Designing a minibinder against the Obg domain of Porphyromonas gingivalis

Our target is the Obg domain of the GTPase Obg from Porphyromonas gingivalis. The site is a short helical stretch and the loop leading into it, together with loops at both ends of the chain.

Here is the target sequence: SNFVDYVKIYCRSGKGGRGSTHFRREKYIPKGGPDGGDGGRGGHVFLRGNRNYWTLLHLRYDRHIMATNGQSGGAKRSTGANGEDRIIEVPCGTAVYDADTGEFITDITEHGQQVMLLQGGRGGHGNTFFKTATNQAPRYAQPGEPAQERMVIMQLKML

And here is our starting design, a helical minibinder of 65 residues: GETVREALREFQRFLRRHRGRRASFRSIHEAAEKLLELMIREGVDDEVIRRFIEEVHEIFRKLAQ

The predicted pose of the binder on its target:
């Protein structure tokens, strides 16, 4: 009597972009100060309830959900573009579990309810960020934070 | 392919048999799932598969009203 649907999918957020190590080039100045910008954040992966969805069939077809990476920082303190988020739309009444541990993660019960499943990695700071009074020309920048990834089980029960 | 076209015709006949029946959710889901698996196995174009999935969701939405 109860309709039940079930899927197992792979999800991955985007990694953060690398910060830039760059120095200004100015006419008649042999070595300019730092101007490397930050990397962008990686894309997040969200779950969202949608009352127009009544099955998990779209996730039986598209089983690898990946947000995109943030882009590297650039010269002139330019920030890299953020990665694009991915939104996994599911029917209301979908329970989500970690496929490896069996741990309950969340329940999506209402239309428009949105929950972050995986956080995108933060972008790394460019060398400009590290300038101090005692280090006027840093020759380093941060890498971006790694992506998160997870196998999840989604289970739908409809009355 | 011809196999997919035959399966699509059979699915349409199946839907006509179950028109207006709420108790058909499981039966329609099972039929749609089988056809989806066949489409994937036969290498049907992604756009056709996406349209099929959208059509199935619309069917269920109408049946739930």
């Amino acid at each position: 009597s109860n309709f039940v649907d079930y899927v197992k999918i792979y999800c991955r957020s985007g990694k953060g972009g690398r910060g830039s190590t760059h120095f200004r080039r100015e006419k008649y100045i042999p070595k300019g100060g730092p101007d490397g910008g930050d990397g962008g954040r990686g894309g997040h992966v969200f779950l969202r309830g949608n009352r127009n969805y009544w099955t998990l069939l779209h996730l039986r077809y598209d089983r690898h959900i990946m947000a995109t990476n943030g882009q590297s920082g650039g010269a002139k303190r330019s920030t890299g573009a953020n990665g694009e988020d991915r939104i996994i739309e599911v029917p209301c009444g979908t329970a989500v579990y970690d496929a490896d541990t069996g741990e309950f993660i969340t329940d999506i019960t209402e239309h428009g309810q949105q929950v972050m499943l995986l956080q995108g990695g933060r972008g790394g700071h460019g060398n400009t960020f590290f300038k101090t009074a005692t280090n006027q020309a840093p020759r380093y920048a941060q890498p971006g934070e790694p992506a998160q990834e997870r196998m999840v089980i989604m289970q739908l029960k409809m009355l | 392919g011809e196999t997919v076209r035959e399966a699509l015709r059979e699915f349409q006949r199946f839907l006509r048999r179950h028109r207006g029946r709420r108790a058909s959710f499981r039966s329609i889901h099972e039929a749609a799932e089988k056809l989806l698996e066949l489409m994937i196995r036969e290498g049907v174009d992604d756009e056709v598969i996406r349209r099929f999935i959208e059509e199935v969701h619309e069917i269920f939405r109408k049946l739930a009203q």

Every structure and binding effect here is inferred by computation, not observed. We compare each mutant with the parent sequence, meaning the best design so far.

1. Aspartate in place of His57 in the binder produces predicted binding equivalent to that of the parent sequence. The histidine, on helix 3, rests against the target's Tyr53 and Thr55. The aspartate cannot be placed reliably, so the contacts don't explain the tie. Histidine stays.

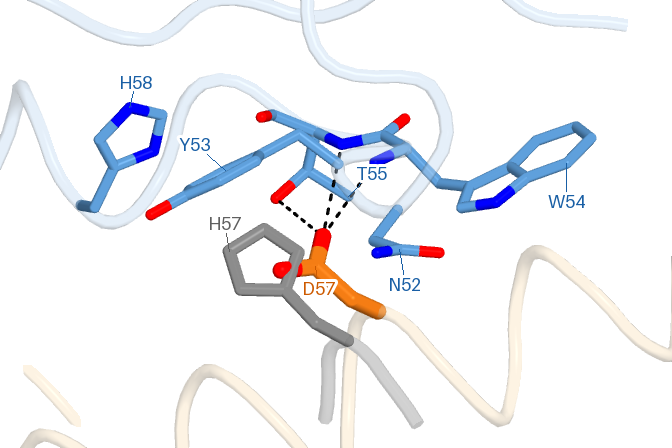
Aspartate (orange) in place of the binder's His57 (gray), with target residues Asn52, Tyr53, Trp54, Thr55 and His58 in blue. Dashes in these pictures mark polar contacts in a single prediction; the discussion ignores those that don't recur across predictions.

2. The mutant with arginine in place of Ile40 is predicted to be a weaker binder. This helix 2 isoleucine lies against the target's Tyr61, while the arginine's position is uncertain. Presumably a compact, nonpolar side chain suits that ring better than a long, charged one. We keep isoleucine.

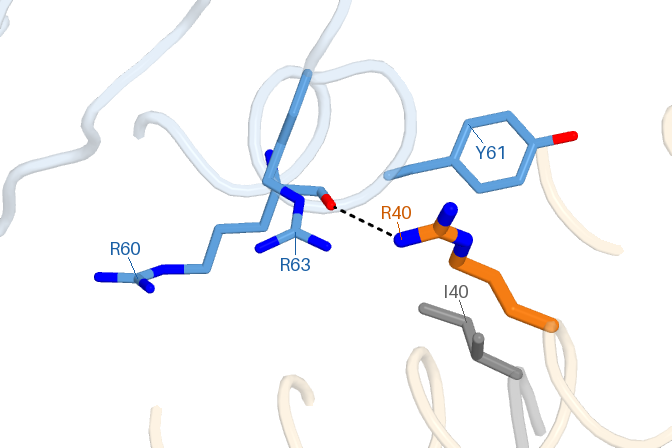
Arginine in place of Ile40, with the target's Arg60, Tyr61 and Arg63.

3. With serine in place of Ala32, computed binding probably persists unchanged. The alanine, on helix 2, only grazes the target's Leu57, so there may be little to lose, although where the serine points is unclear. Alanine stays.

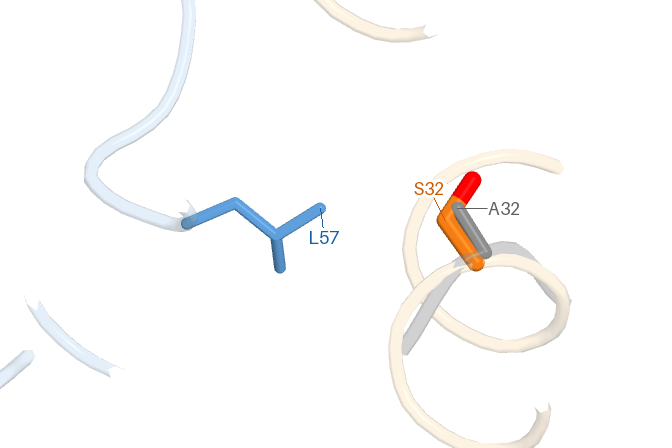
Serine in place of Ala32, with the target's Leu57.

4. Phenylalanine in place of Leu36 produces looser predicted binding. This helix 2 leucine also just brushes the target's Leu57. A rigid ring may be too bulky here, but without a dependable position for it, that is a guess. We keep leucine.

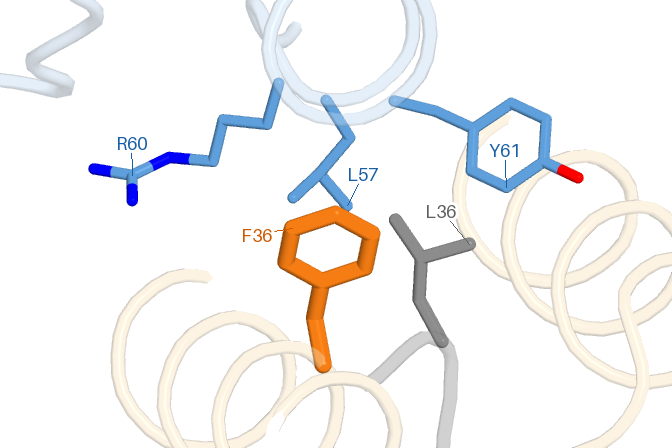
Phenylalanine in place of Leu36, with the target's Leu57, Arg60 and Tyr61.

5. The mutant with isoleucine in place of Phe25 and aspartate in place of Glu37 is predicted to be a stronger binder. Both sit on helix 2. The phenylalanine hardly reaches the target's Phe3, whereas the isoleucine settles against its nonpolar Met158 and Leu159. The glutamate has no lasting partner, whereas the shorter aspartate forms a salt bridge with the target's Arg60.

Elsewhere, the binder's Leu36 picks up that arginine and its Phe60 meets Met158, although its His29 leaves the target's Leu57 and its Glu33 nears the target's similarly charged Asp5. We cannot divide the credit, and both changes go forward.

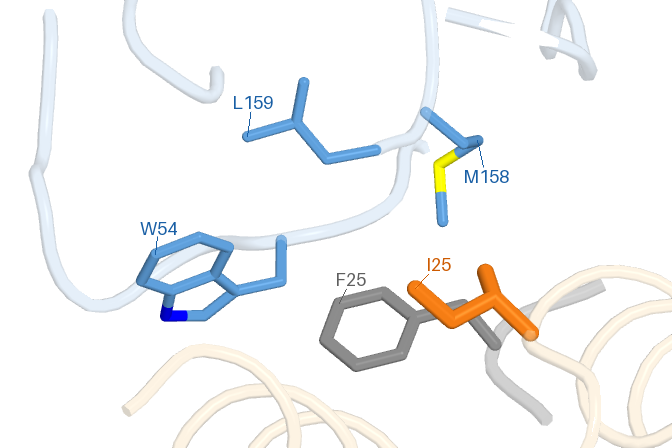
Isoleucine in place of Phe25, with the target's Trp54, Met158 and Leu159.

6. With arginine in place of Glu54, modelled binding probably improves. Neither side chain at this helix 3 position keeps contact with the target, but the binder's nearby Arg50 gains a salt bridge to the target's Asp62. Perhaps removing a neighbouring negative charge frees Arg50 to reach across. The change joins the parent sequence.

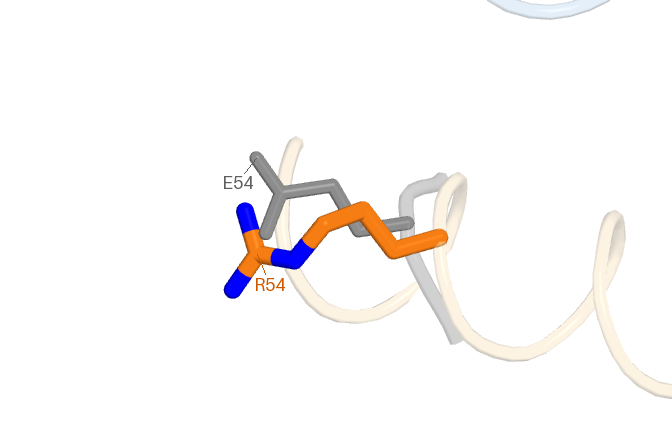
Arginine in place of Glu54, with no target residue near enough to draw.

7. Methionine in place of Ile49 produces looser predicted binding. Both side chains reach the target's Tyr61 from helix 3. But the binder's Arg50 loses that tyrosine, and its Leu36 and Asp37 let go of the target's Arg60. The stiffer, branched isoleucine may hold this region in register, and it stays.

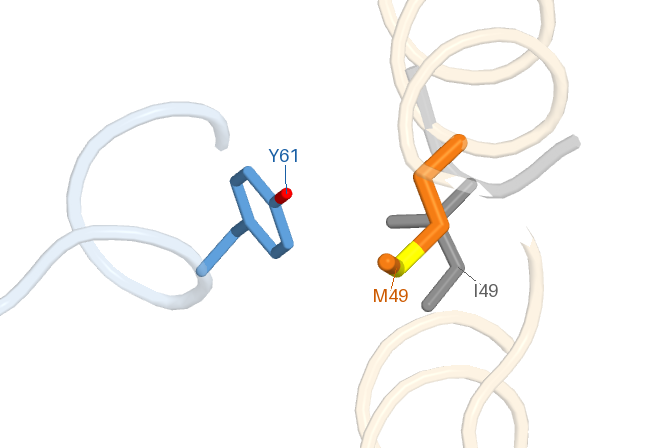
Methionine in place of Ile49, with the target's Tyr61.

8. The mutant with asparagine in place of His57 is expected to be a stronger binder. In the current parent sequence, histidine touches the target's Tyr53 and Thr55, hydrogen bonding to the Thr55 side chain and the backbone of Trp54 and Thr55. Asparagine bonds to the backbone of Asn52 and Trp54 and nestles against that tryptophan. Its neutral amide both donates and accepts hydrogen bonds, which may explain a gain that the similarly sized aspartate does not give in the starting design. We carry asparagine forward.

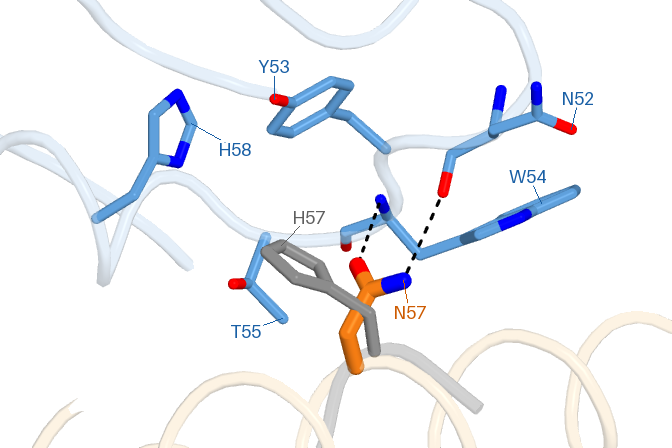
Asparagine in place of His57, with the target's Asn52, Tyr53, Trp54 and Thr55.

9. With glutamine in place of Glu33, computed binding probably stays about the same. This helix 2 glutamate forms a salt bridge with the target's Arg60 but sits near its negative Asp5. Glutamine still leans on Arg60 and hydrogen bonds to Asp5, so the lost attraction and the relieved repulsion may cancel. Glutamate stays.

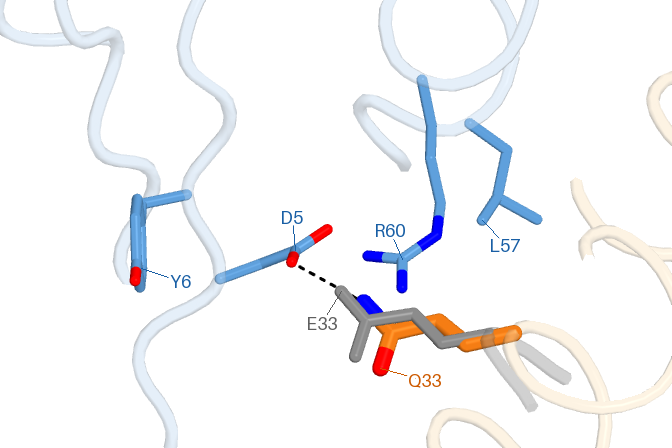
Glutamine in place of Glu33, with the target's Asp5, Tyr6, Leu57 and Arg60.

10. Tryptophan in place of Ile49, together with leucine in place of Val56, produces far looser predicted binding. The original helix 3 residues fit against the target's Tyr61 and Leu57, while their replacements merely skim His58 and Leu57. The binder's Asp37 also loses its salt bridge to Arg60 on the target, and its Asp46 the hydrogen bond to Tyr61. Extra bulk may unseat the helix, though we cannot blame either change alone. Neither is kept.

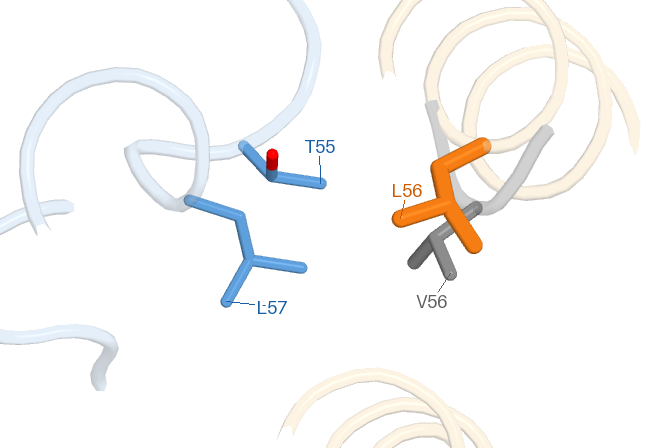
Leucine in place of Val56, with the target's Thr55 and Leu57.

11. The mutant with tryptophan in place of Glu33 is predicted to be a far weaker binder. Tryptophan still touches the target's Arg60, without the salt bridge. Glutamine gives up that bridge harmlessly, so bulk is the likelier cause. Consistent with a wider shift, the binder's Ile25 loses the target's Met158, and its Asn57 rearranges, dropping the bond to the target's Asn52. We keep glutamate.

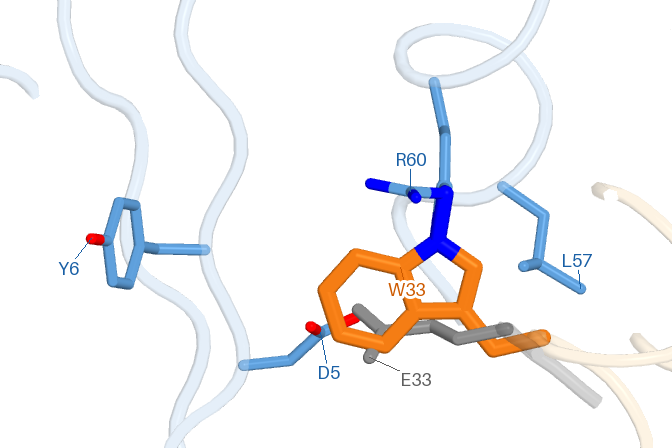
Tryptophan in place of Glu33, with the target's Asp5, Tyr6, Leu57 and Arg60.

12. With tyrosine in place of Arg26, modelled binding probably persists unchanged. The arginine, on helix 2, makes glancing contact with the target's Asn2 and Phe3, while tyrosine lies against Val4. That exchange apparently adds little, and arginine stays.

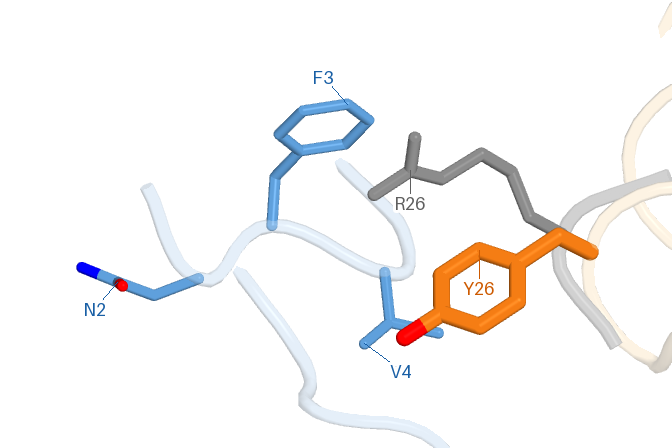
Tyrosine in place of Arg26, with the target's Asn2, Phe3 and Val4.

13. Methionine in place of Arg26, together with phenylalanine in place of Arg50, produces much looser predicted binding. Methionine trades light contact with the target's Asn2 and Phe3 for Ser1 and Met158. Phenylalanine meets the target's Tyr61, as Arg50 does. Meanwhile the binder's Ile25 loses Met158, and its Asp46 no longer rests on Tyr61. Displaced neighbours or lost positive charge could be responsible, but the changes are not tested separately. Both are dropped.

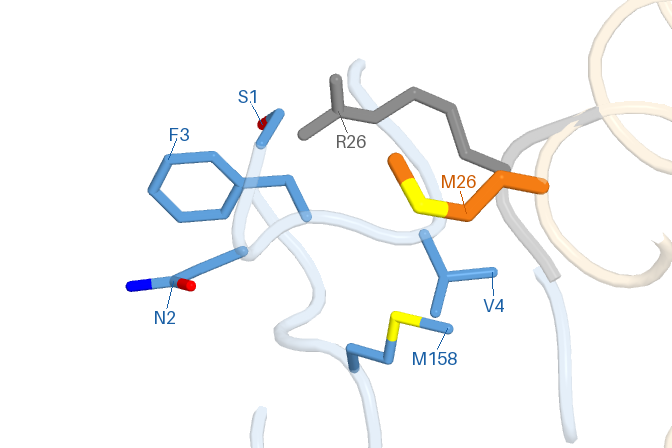
Methionine in place of Arg26, with the target's Ser1, Asn2, Phe3, Val4 and Met158.

14. The mutant with methionine in place of Phe60 is predicted to be a slightly stronger binder. On helix 3, phenylalanine touches the target's Thr55 and Met158. Methionine keeps only Thr55, which the binder's His29 now also reaches. A flexible side chain may let the surfaces settle a little better. We keep it.

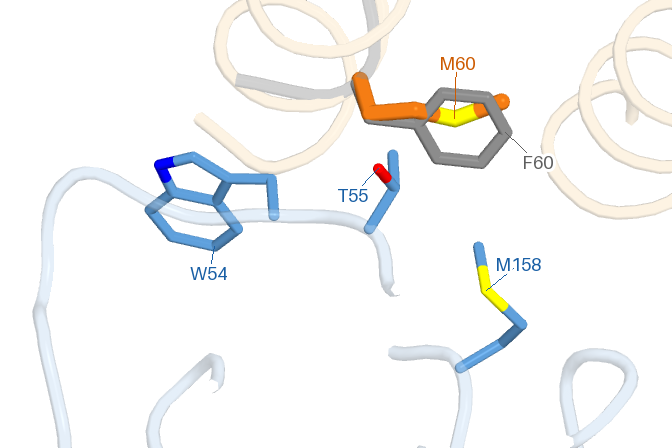
Methionine in place of Phe60, with the target's Trp54, Thr55 and Met158.

That mutant is our best design, carrying Ile25, Asp37, Arg54, Asn57 and Met60. It is predicted to bind far better than the start, with a confidently modelled interface.

Here is its sequence: GETVREALREFQRFLRRHRGRRASIRSIHEAAEKLLDLMIREGVDDEVIRRFIREVNEIMRKLAQ

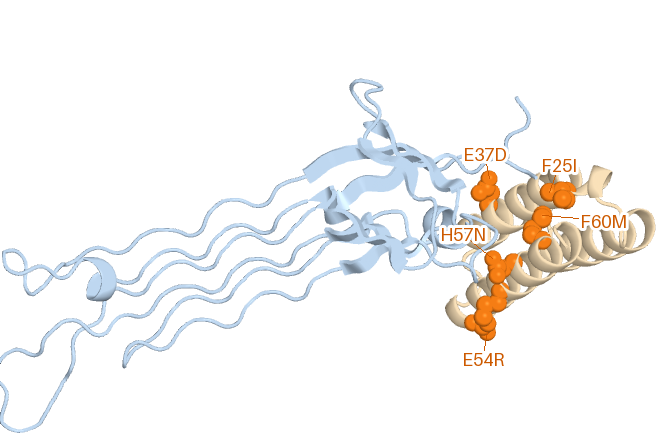
The final complex, with the target pale blue, the binder pale orange and side chains that differ from the start as orange spheres.

So what does this target want? The predictions favor medium-sized aliphatic side chains against its Leu57, Arg60 and Tyr61, supplied by the binder's Leu36, Ile40, Ile49, Ile53 and Val56, with Asp46 and Arg50 also holding the tyrosine. Facing the target's Arg60, they favor glutamate or glutamine at binder position 33 and aspartate at 37, the latter tested only alongside isoleucine at 25, which meets the target's Met158.

For the target's loop from Asn52 to Thr55, they favor a small, neutral amide at binder position 57 to bond with the backbone and, slightly, methionine at 60. Arginine at binder position 54 seems to help indirectly. They argue against aromatic bulk at 33 or 36, arginine at 40, methionine at 49, enlarging 49 and 56 together, and making both 26 and 50 nonpolar.